A helical tryptophan, flanked by a tyrosine and a loop running from arginine to histidine, marks this site on an MbcA/ParS/Xre antitoxin family protein from Paenibacillus. The binder is an antibody Fv. All structures and binding effects described here are model predictions, not experimental measurements.

Target sequence: MSDIYDIYGEKYNKDSWQKFVDIHQELYDPIDPLLKTKMSQTTIPKDIQIVLLAKLGEYTFQWIERTIPALDHQTPLSYLQTEQGTNALRAAIMRMPN

Starting Fv: VH: EVQLVESGAEVKKPGSSVKVSCKASGYHDDYYAIHWVRQAPGQGLEWMGGILRERGEQYYAQKFQGRVTITADESTSTAYMELSSLRSEDTAVYYCARRDSMIPGWGPVWGQGTTVTVSS VL: QSALTQPASVSGSLGQSVTISCTGTSSDIIDQDKVSWYQQHPGKAPNLMIYEDIRTSGVSNRFSGSKSGNTASLTISGLQAEDEADYYCSSSDVYFSEVFGGGTKLTVL

Here is the predicted structure of the unmutated complex.
């Protein structure tokens, strides 16, 4: 069990996350429909798709498979395997640079 | 906007040490690493090592293992690189660069460079 | 010795295209790691142009990156005077290490 799972899981707040998603909706809406279509073909939850495309654009598709130092050197996809991991990833995404 | 400001130029004698600082401003609660890259006059870029600030993990290029120590002070958002047993071939510009530890390689921010001259 | 090999120099005329190559000395370095391209003008810090074959925001579409096997390439089309600079490829491994190529000086004729 990694400290990152414990730290981010404890910091996850559903209401804060929903507000974060709402803010990014405006950035998501004008995004290239081809990217939205490619993203919709993934197993990534829709709320996370909105934020990731708004923040990372096309790089999202490399990022989700890449080992990430801030995620205890694991992939974002590996976090999506559990509900606790998915919420930890949501909390971590809220700390990404603007 | 994130900015990195490095300490001023230094002139050092062979056998001594130099400690370069790299102060970050303009970001909060982000995951990041500070990397150190040097460039000797007329030469290419050379990665020395780095530190993942939030976890305190250090990485060193094998060439510099044993001579370089990289640290960070979270309270001042400042990273440090200390190079010991200086030689004339260590004369270079020393850059710090911020790489996002959540989004590796995303638009790294570079300091202005610190010139270190090693001569007697 | 650098694990990434670049030509020492390339040149091209205004308006034409050039390609700068970056070849790993081990086939698993480029195939498994992500490759980036940096531009450096004299007296300035390097500037990231291409990350993992994706242009950084604000970088002209005249710059494009590609990768095939153990070779990454940076192509600059429609050469302009300000493109004259040093160009470095870099590769990183899973543990956040980074390796730079030796650099390529681009001269615009």
């Amino acid at each position: 069990m990694s400290d990152i799972y414990d730290i981010y899981g404890e910091k996850y707040n559903k209401d804060s996350w929903q507000k974060f998603v709402d803010i990014h909706q405006e950035l998501y809406d004008p995004i290239d429909p081809l990217l939205k279509t490619k993203m919709s073909q993934t197993t990534i939850p829709k709320d996370i798709q909105i934020v990731l495309l708004a923040k990372l654009g096309e790089y999202t598709f490399q990022w989700i498979e890449r080992t990430i130092p801030a995620l205890d050197h694991q992939t974002p996809l590996s976090y999506l395997q559990t509900e606790q991991g998915t919420n930890a990833l949501r909390a971590a995404i809220m700390r990404m640079p603007n | 906007e994130v900015q990195l400001v490095e300490s001023g130029a230094e002139v050092k004698k062979p056998g001594s040490s130099v400690k370069v600082s790299c102060k970050a401003s303009g970001y909060h609660d982000d995951y990041y690493a500070i990397h150190w890259v040097r460039q000797a006059p007329g030469q290419g870029l050379e990665w020395m090592g780095g530190i993942l600030r939030e976890r305190g993990e250090q990485y060193y290029a094998q060439k510099f293992q044993g001579r370089v120590t990289i640290t960070a002070d979270e309270s001042t958002s400042t990273a440090y690189m200390e190079l010991s047993s200086l030689r004339s071939e260590d004369t270079a510009v020393y850059y710090c660069a911020r790489r996002d530890s959540m989004i590796p390689g995303w638009g790294p921010v570079w300091g202005q460079g610190t010139t270190v001259t090693v001569s007697s | 010795q650098s694990a990434l090999t670049q030509p020492a120099s390339v040149s091209g005329s205004l308006g034409q295209s050039v390609t700068i190559s970056c070849t790993g000395t081990s086939s698993d370095i480029i195939d498994q790691d992500k490759v980036s391209w940096y531009q450096q003008h004299p007296g300035k810090a390097p500037n990231l142009m291409i990350y993992e074959d994706i242009r950084t925001s604000g970088v002209s579409n005249r710059f494009s990156g590609s990768k095939s096997g153990n070779t990454a390439s940076l192509t600059i089309s429609g050469l302009q005077a300000e493109d004259e600079a040093d160009y470095y490829c870099s590769s990183s491994d899973v543990y956040f290490s980074e390796v730079f190529g030796g650099g390529t000086k681009l001269t615009v004729l």

Numbering is sequential along each chain. Binder residues carry VH or VL, and unprefixed residues belong to the target. At the start, CDR-H3 lies against Trp63 and nearby hydrophobic residues, while VL meets Tyr59, Gln62, Arg66, Thr67 and Pro69.

The first candidate, VH p.Ile103Tyr, replaces a CDR-H3 isoleucine that rests against Leu56, Tyr59, Met96 and Pro97. The variant is predicted to bind worse than the starting Fv, which remains the current lead. The model cannot place it with confidence, so its contacts are unknown. Tyrosine may be too long and polar for this hydrophobic patch.

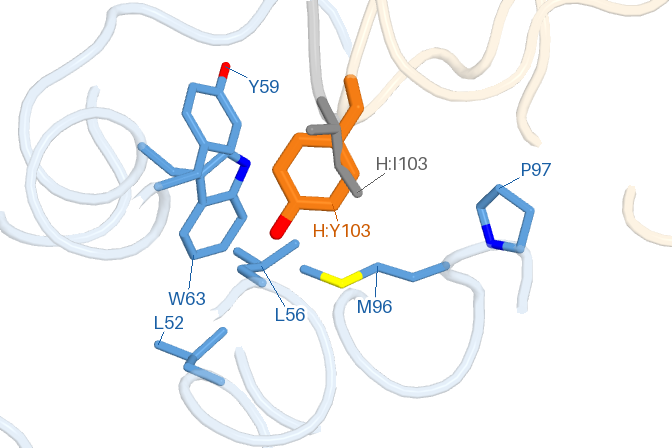
VH p.Ile103Tyr near Leu56, Tyr59, Met96 and Pro97, with the old side chain gray, the new one orange and target residues blue. Each close-up shows one of several predicted models, with close polar atoms joined by dashes; the text follows the consensus of the predictions, so the two can differ.

VH p.Asp30Glu + p.Gly105Ala changes a CDR-H1 aspartate that grazes Arg95 and a CDR-H3 glycine with no lasting target contact. The binder bearing both outperforms the current lead in predicted binding and takes its place. VH Glu30 still only grazes Arg95, while VH Ala105 settles against Tyr59, which VH Ile103 stops touching. A methyl group against that aromatic residue could explain the gain, but neither substitution is tested alone.

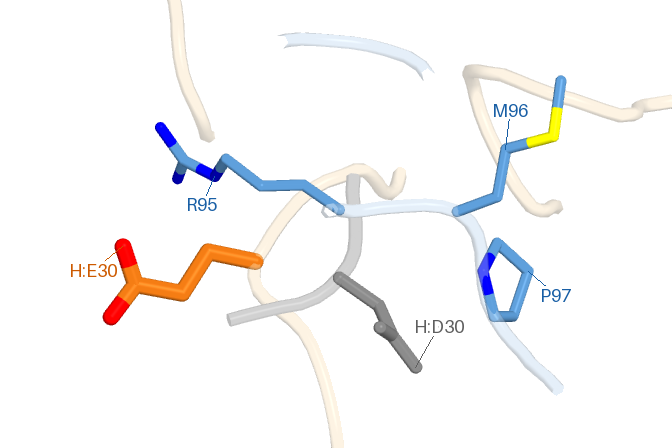
VH p.Asp30Glu beside Arg95, Met96 and Pro97.

VH p.Arg55Lys + p.Met102Ala alters a CDR-H2 arginine salt-bridged to Asp72 and a CDR-H3 methionine nestled among Trp63, Ala70, Leu71, Ala92 and Met96, with a backbone hydrogen bond to Trp63. The model flags this pair as probably far looser than the current lead, and it is dropped. No reliable pose emerges. Alanine would plausibly leave the methionine's hydrophobic pocket empty, though the lysine may share the blame.

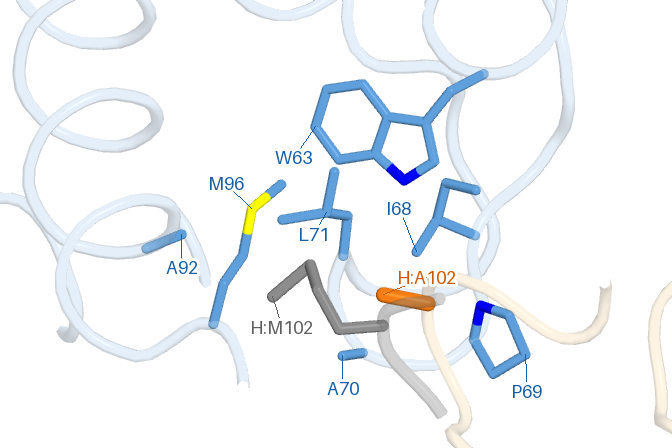
VH p.Met102Ala, overlaid on the earlier pose, among Trp63, Ala70, Leu71, Ala92 and Met96.

VH p.Glu54Ser + p.Arg55Lys stays within CDR-H2, where the glutamate brushes Pro69 and Ala70 and the arginine pairs with Asp72. The model expects binding to fall, so the current lead stands. The Fv docks differently, with VH Ser54 skimming Lys55, Leu56 and Tyr59, and VH Lys55 lying against the target's Lys55 and hydrogen-bonding to the Ala54 backbone. The original pair may help set the loop's position, but their roles cannot be separated here.

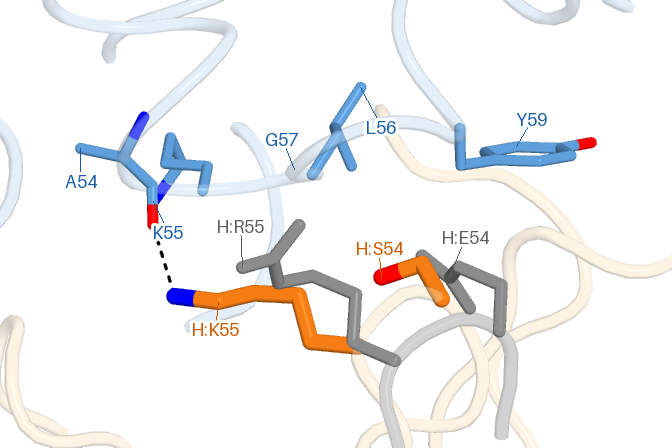
VH p.Glu54Ser + p.Arg55Lys near Ala54, Lys55, Leu56 and Tyr59, with the old binder overlaid on the new pose.

VH p.Asp100Trp replaces a CDR-H3 aspartate that sits against Pro97. Benchmarked against the current lead, the variant ranks lower for predicted binding and is set aside. Its placement on the target is uncertain. One possible reason is that there is too little room for an indole ring at this point in the loop.

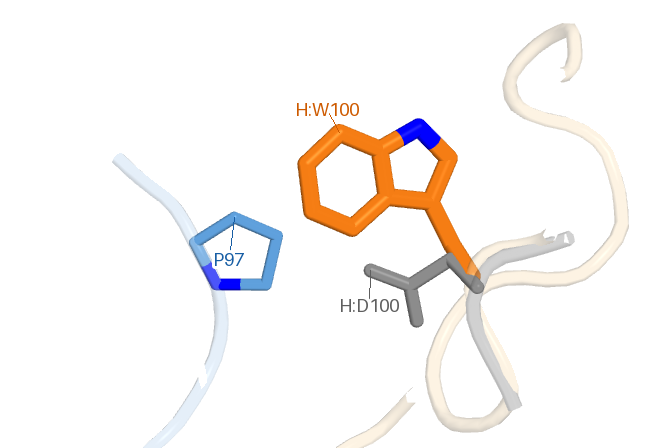
VH p.Asp100Trp beside Pro97.

VL p.Tyr95Thr shortens a CDR-L3 side chain that leans on His73. No appreciable effect on affinity is expected, and the current lead keeps its tyrosine. The threonine makes no consistent target contact, which suggests that the ring can be spared with at least this replacement.

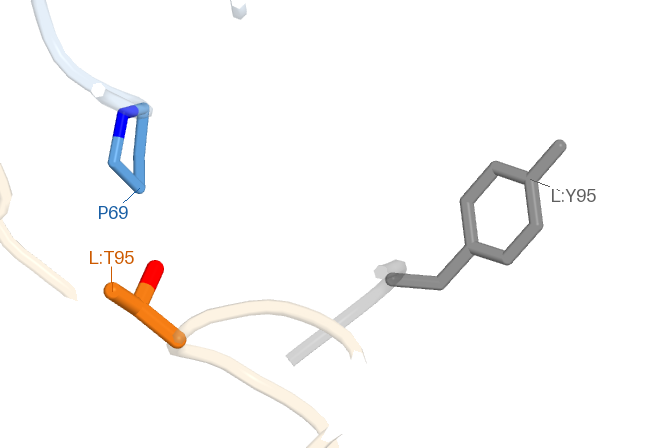
VL p.Tyr95Thr near Pro69, with the old binder overlaid on the new pose.

VH p.His28Trp enlarges a CDR-H1 residue that has no regular contact with the target. By the model's estimate, the variant probably binds worse than the current lead, and it is not kept. It yields no dependable pose, and the contacts do not explain the loss.

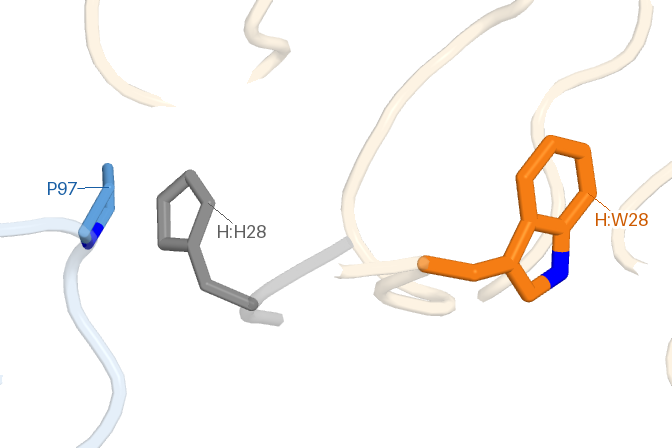
VH p.His28Trp, overlaid on the earlier pose, near Pro97.

VL p.Val94Ser changes a CDR-L3 valine that touches Thr67 and makes a backbone hydrogen bond to His73. In the model, the binder bearing it performs like the current lead, so valine stays. The serine retains only a glancing contact with His73, implying that the valine's contacts contribute little on balance.

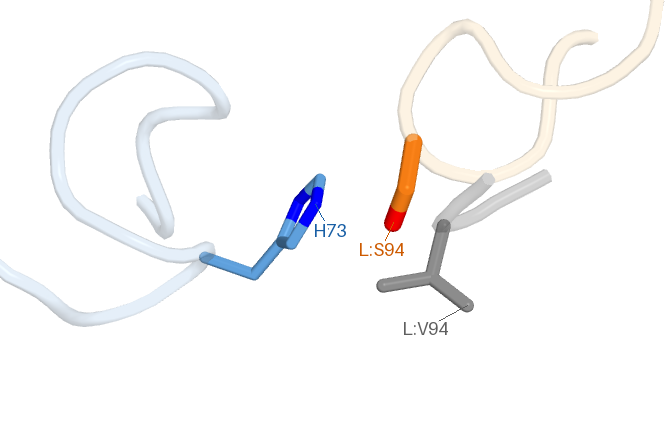
VL p.Val94Ser near His73, with the old binder overlaid on the new pose.

VL p.Lys34Ala replaces a CDR-L1 lysine whose positive charge lies close to Arg66. The model flags it as probably tighter, and it becomes the current lead. The alanine holds no stable target contact, while VH Ile103 regains its contact with Tyr59. The likely benefit is relief of repulsion between two positive side chains, which requires no new contact at the substituted position.

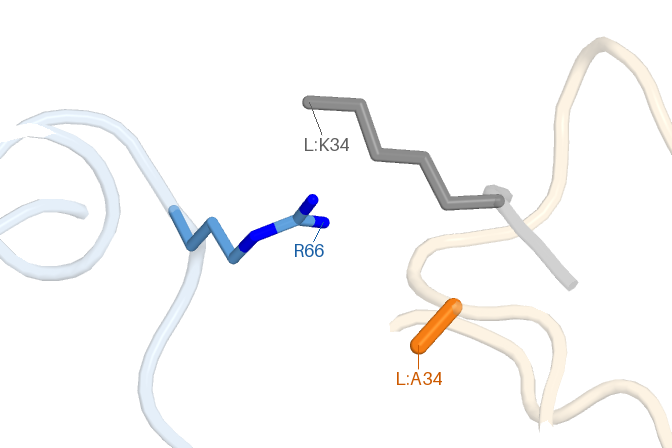
VL p.Lys34Ala beside Arg66.

VL p.Tyr95Val returns to the CDR-L3 tyrosine resting on His73. For this substitution the model expects binding to fall, and the current lead is unchanged. Valine scarcely reaches His73, and contacts lapse between VH Glu54 and Ala70, VH Arg55 and Asp72, and VH Ile103 and Tyr59. Since similarly sized threonine is tolerated in an earlier background, these wider shifts may matter more than the missing ring.

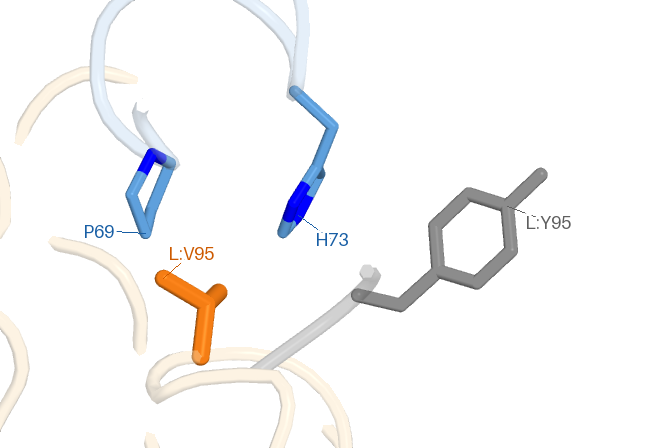
VL p.Tyr95Val near Pro69 and His73, with the old binder overlaid on the new pose.

VH p.Asp100Asn turns the CDR-H3 aspartate against Pro97 into its neutral amide. Benchmarked against the current lead, it ranks far higher for predicted binding and is carried forward. The asparagine only brushes Pro97, but VH Pro104 now meets Ile68, VH Ala105 makes a backbone hydrogen bond to Tyr59, and VL Glu52 touches Gln62. VH Tyr59 loses a hydrogen bond to His73, and VL Ile54 leaves Gln62. Removing the charge without adding bulk may lower the cost of shedding water and let CDR-H3 seat better on a hydrophobic surface.

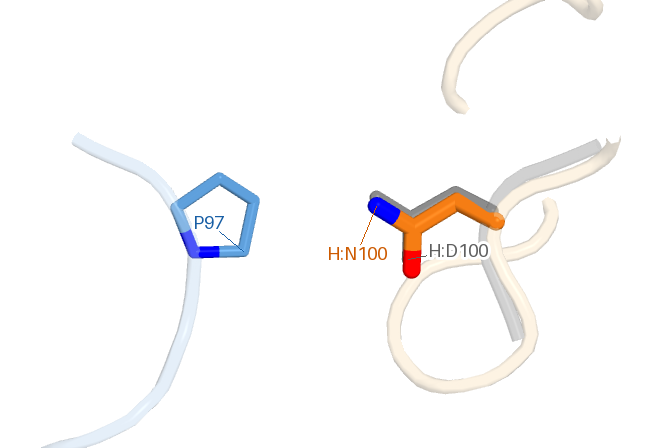
VH p.Asp100Asn beside Pro97.

VL p.Ala34Asp + p.Tyr95Gln changes the CDR-L1 alanine, now just within reach of Arg66, and the tyrosine on His73. The predicted effect on affinity is strongly detrimental, and neither is adopted. VL Asp34 forms a salt bridge with Arg66, but VL Gln95 has no lasting contact. VH Tyr31 loses Ala92 and Met96, VH Pro104 loses Ile68, and VH Glu57 nears the like-charged Asp72, although VH Tyr59 and VL Ile54 recover their earlier contacts. The disruption apparently outweighs the salt bridge, and either substitution could cause it.

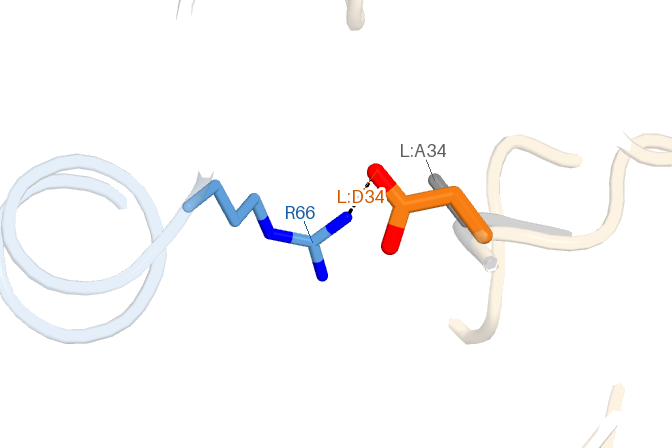
VL p.Ala34Asp beside Arg66.

VH p.Glu54Val + p.Ala105Asp replaces the CDR-H2 glutamate lying against Ala70 and the CDR-H3 alanine that meets Tyr59 through packing and a backbone hydrogen bond. The variant is predicted to bind far worse than the current lead and is dropped. In its altered pose, VH Val54 skims Lys55 and Leu56, and VH Asp105 skims Pro69. A carboxylate is probably a poor substitute for a methyl group against Tyr59, though the valine may also contribute.

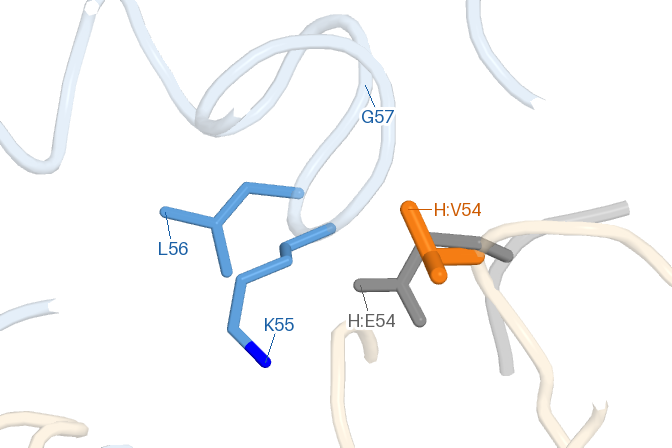
VH p.Glu54Val near Lys55, Leu56 and Gly57, with the old binder overlaid on the new pose.

VH p.Tyr31Arg + p.Asn100Phe changes a CDR-H1 tyrosine and the CDR-H3 asparagine bordering Pro97. The tyrosine contacts Tyr8, Ala70, Arg95 and Met96 and hydrogen-bonds to the Ala92 backbone. The binder bearing both falls far short of the current lead in predicted binding and is not kept. No trustworthy pose results. Arginine could repel Arg95, and phenylalanine could crowd the loop as tryptophan may, but their shares are unknown.

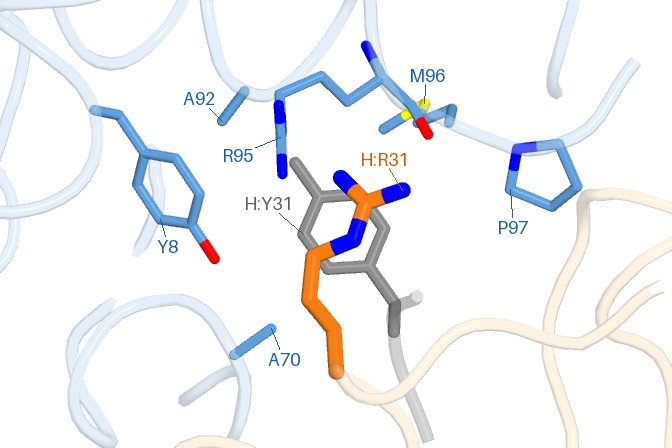
VH p.Tyr31Arg, overlaid on the earlier pose, among Tyr8, Ala70, Ala92, Arg95 and Met96.

VH p.Arg55Phe replaces the CDR-H2 arginine, which in the current lead forms a salt bridge with Asp3. The model flags its binding as probably indistinguishable from that of the current lead, so arginine stays. Phenylalanine lies against Ile4 and Ile7, while VH Pro104 loses Ile68. Hydrophobic contact seems roughly to repay what is given up.

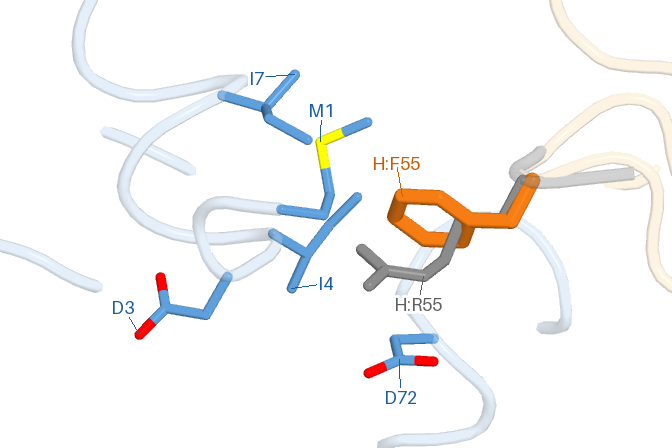
VH p.Arg55Phe near Asp3, Ile4, Ile7 and Asp72.

The best design overall carries VH p.Asp30Glu + p.Asp100Asn + p.Gly105Ala and VL p.Lys34Ala. It is predicted to bind far better than the starting Fv, and its interface is modelled with confidence.

Final Fv: VH: EVQLVESGAEVKKPGSSVKVSCKASGYHDEYYAIHWVRQAPGQGLEWMGGILRERGEQYYAQKFQGRVTITADESTSTAYMELSSLRSEDTAVYYCARRNSMIPAWGPVWGQGTTVTVSS VL: QSALTQPASVSGSLGQSVTISCTGTSSDIIDQDAVSWYQQHPGKAPNLMIYEDIRTSGVSNRFSGSKSGNTASLTISGLQAEDEADYYCSSSDVYFSEVFGGGTKLTVL

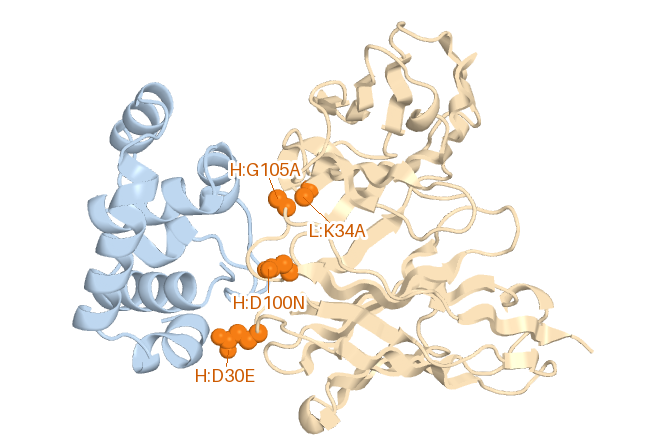
The final complex, with the target pale blue, the binder pale orange and side chains that differ from the start as orange spheres.

The predictions favor a hydrophobic CDR-H3 at the center of the interface: VH Met102 against Trp63, Leu71 and Met96, aliphatic VH Ile103 among Leu56, Tyr59 and Pro97, and small VH Ala105 on Tyr59. Aromatic VH Tyr31 covers Tyr8 and Arg95, and acidic VH Glu30 pairs with Arg95 in the final model. Of these, only VH Ile103 is tested alone. The clearest predicted gains come from removing charge, with a compact neutral amide at VH 100 and alanine at VL 34, while VL Glu52 supplies the acidic partner for Arg66.

The edges allow more choice: VH 55 accepts arginine or phenylalanine, VL 94 valine or serine, and VL 95 tyrosine or threonine. The predictions disfavor tyrosine at VH 103, tryptophan at VH 28 or VH 100, valine at VL 95, and lysine at VL 34 facing Arg66. Less certainly, because the evidence comes from paired substitutions, they also advise against truncating VH Met102 or placing a charge at VH 31 or VH 105.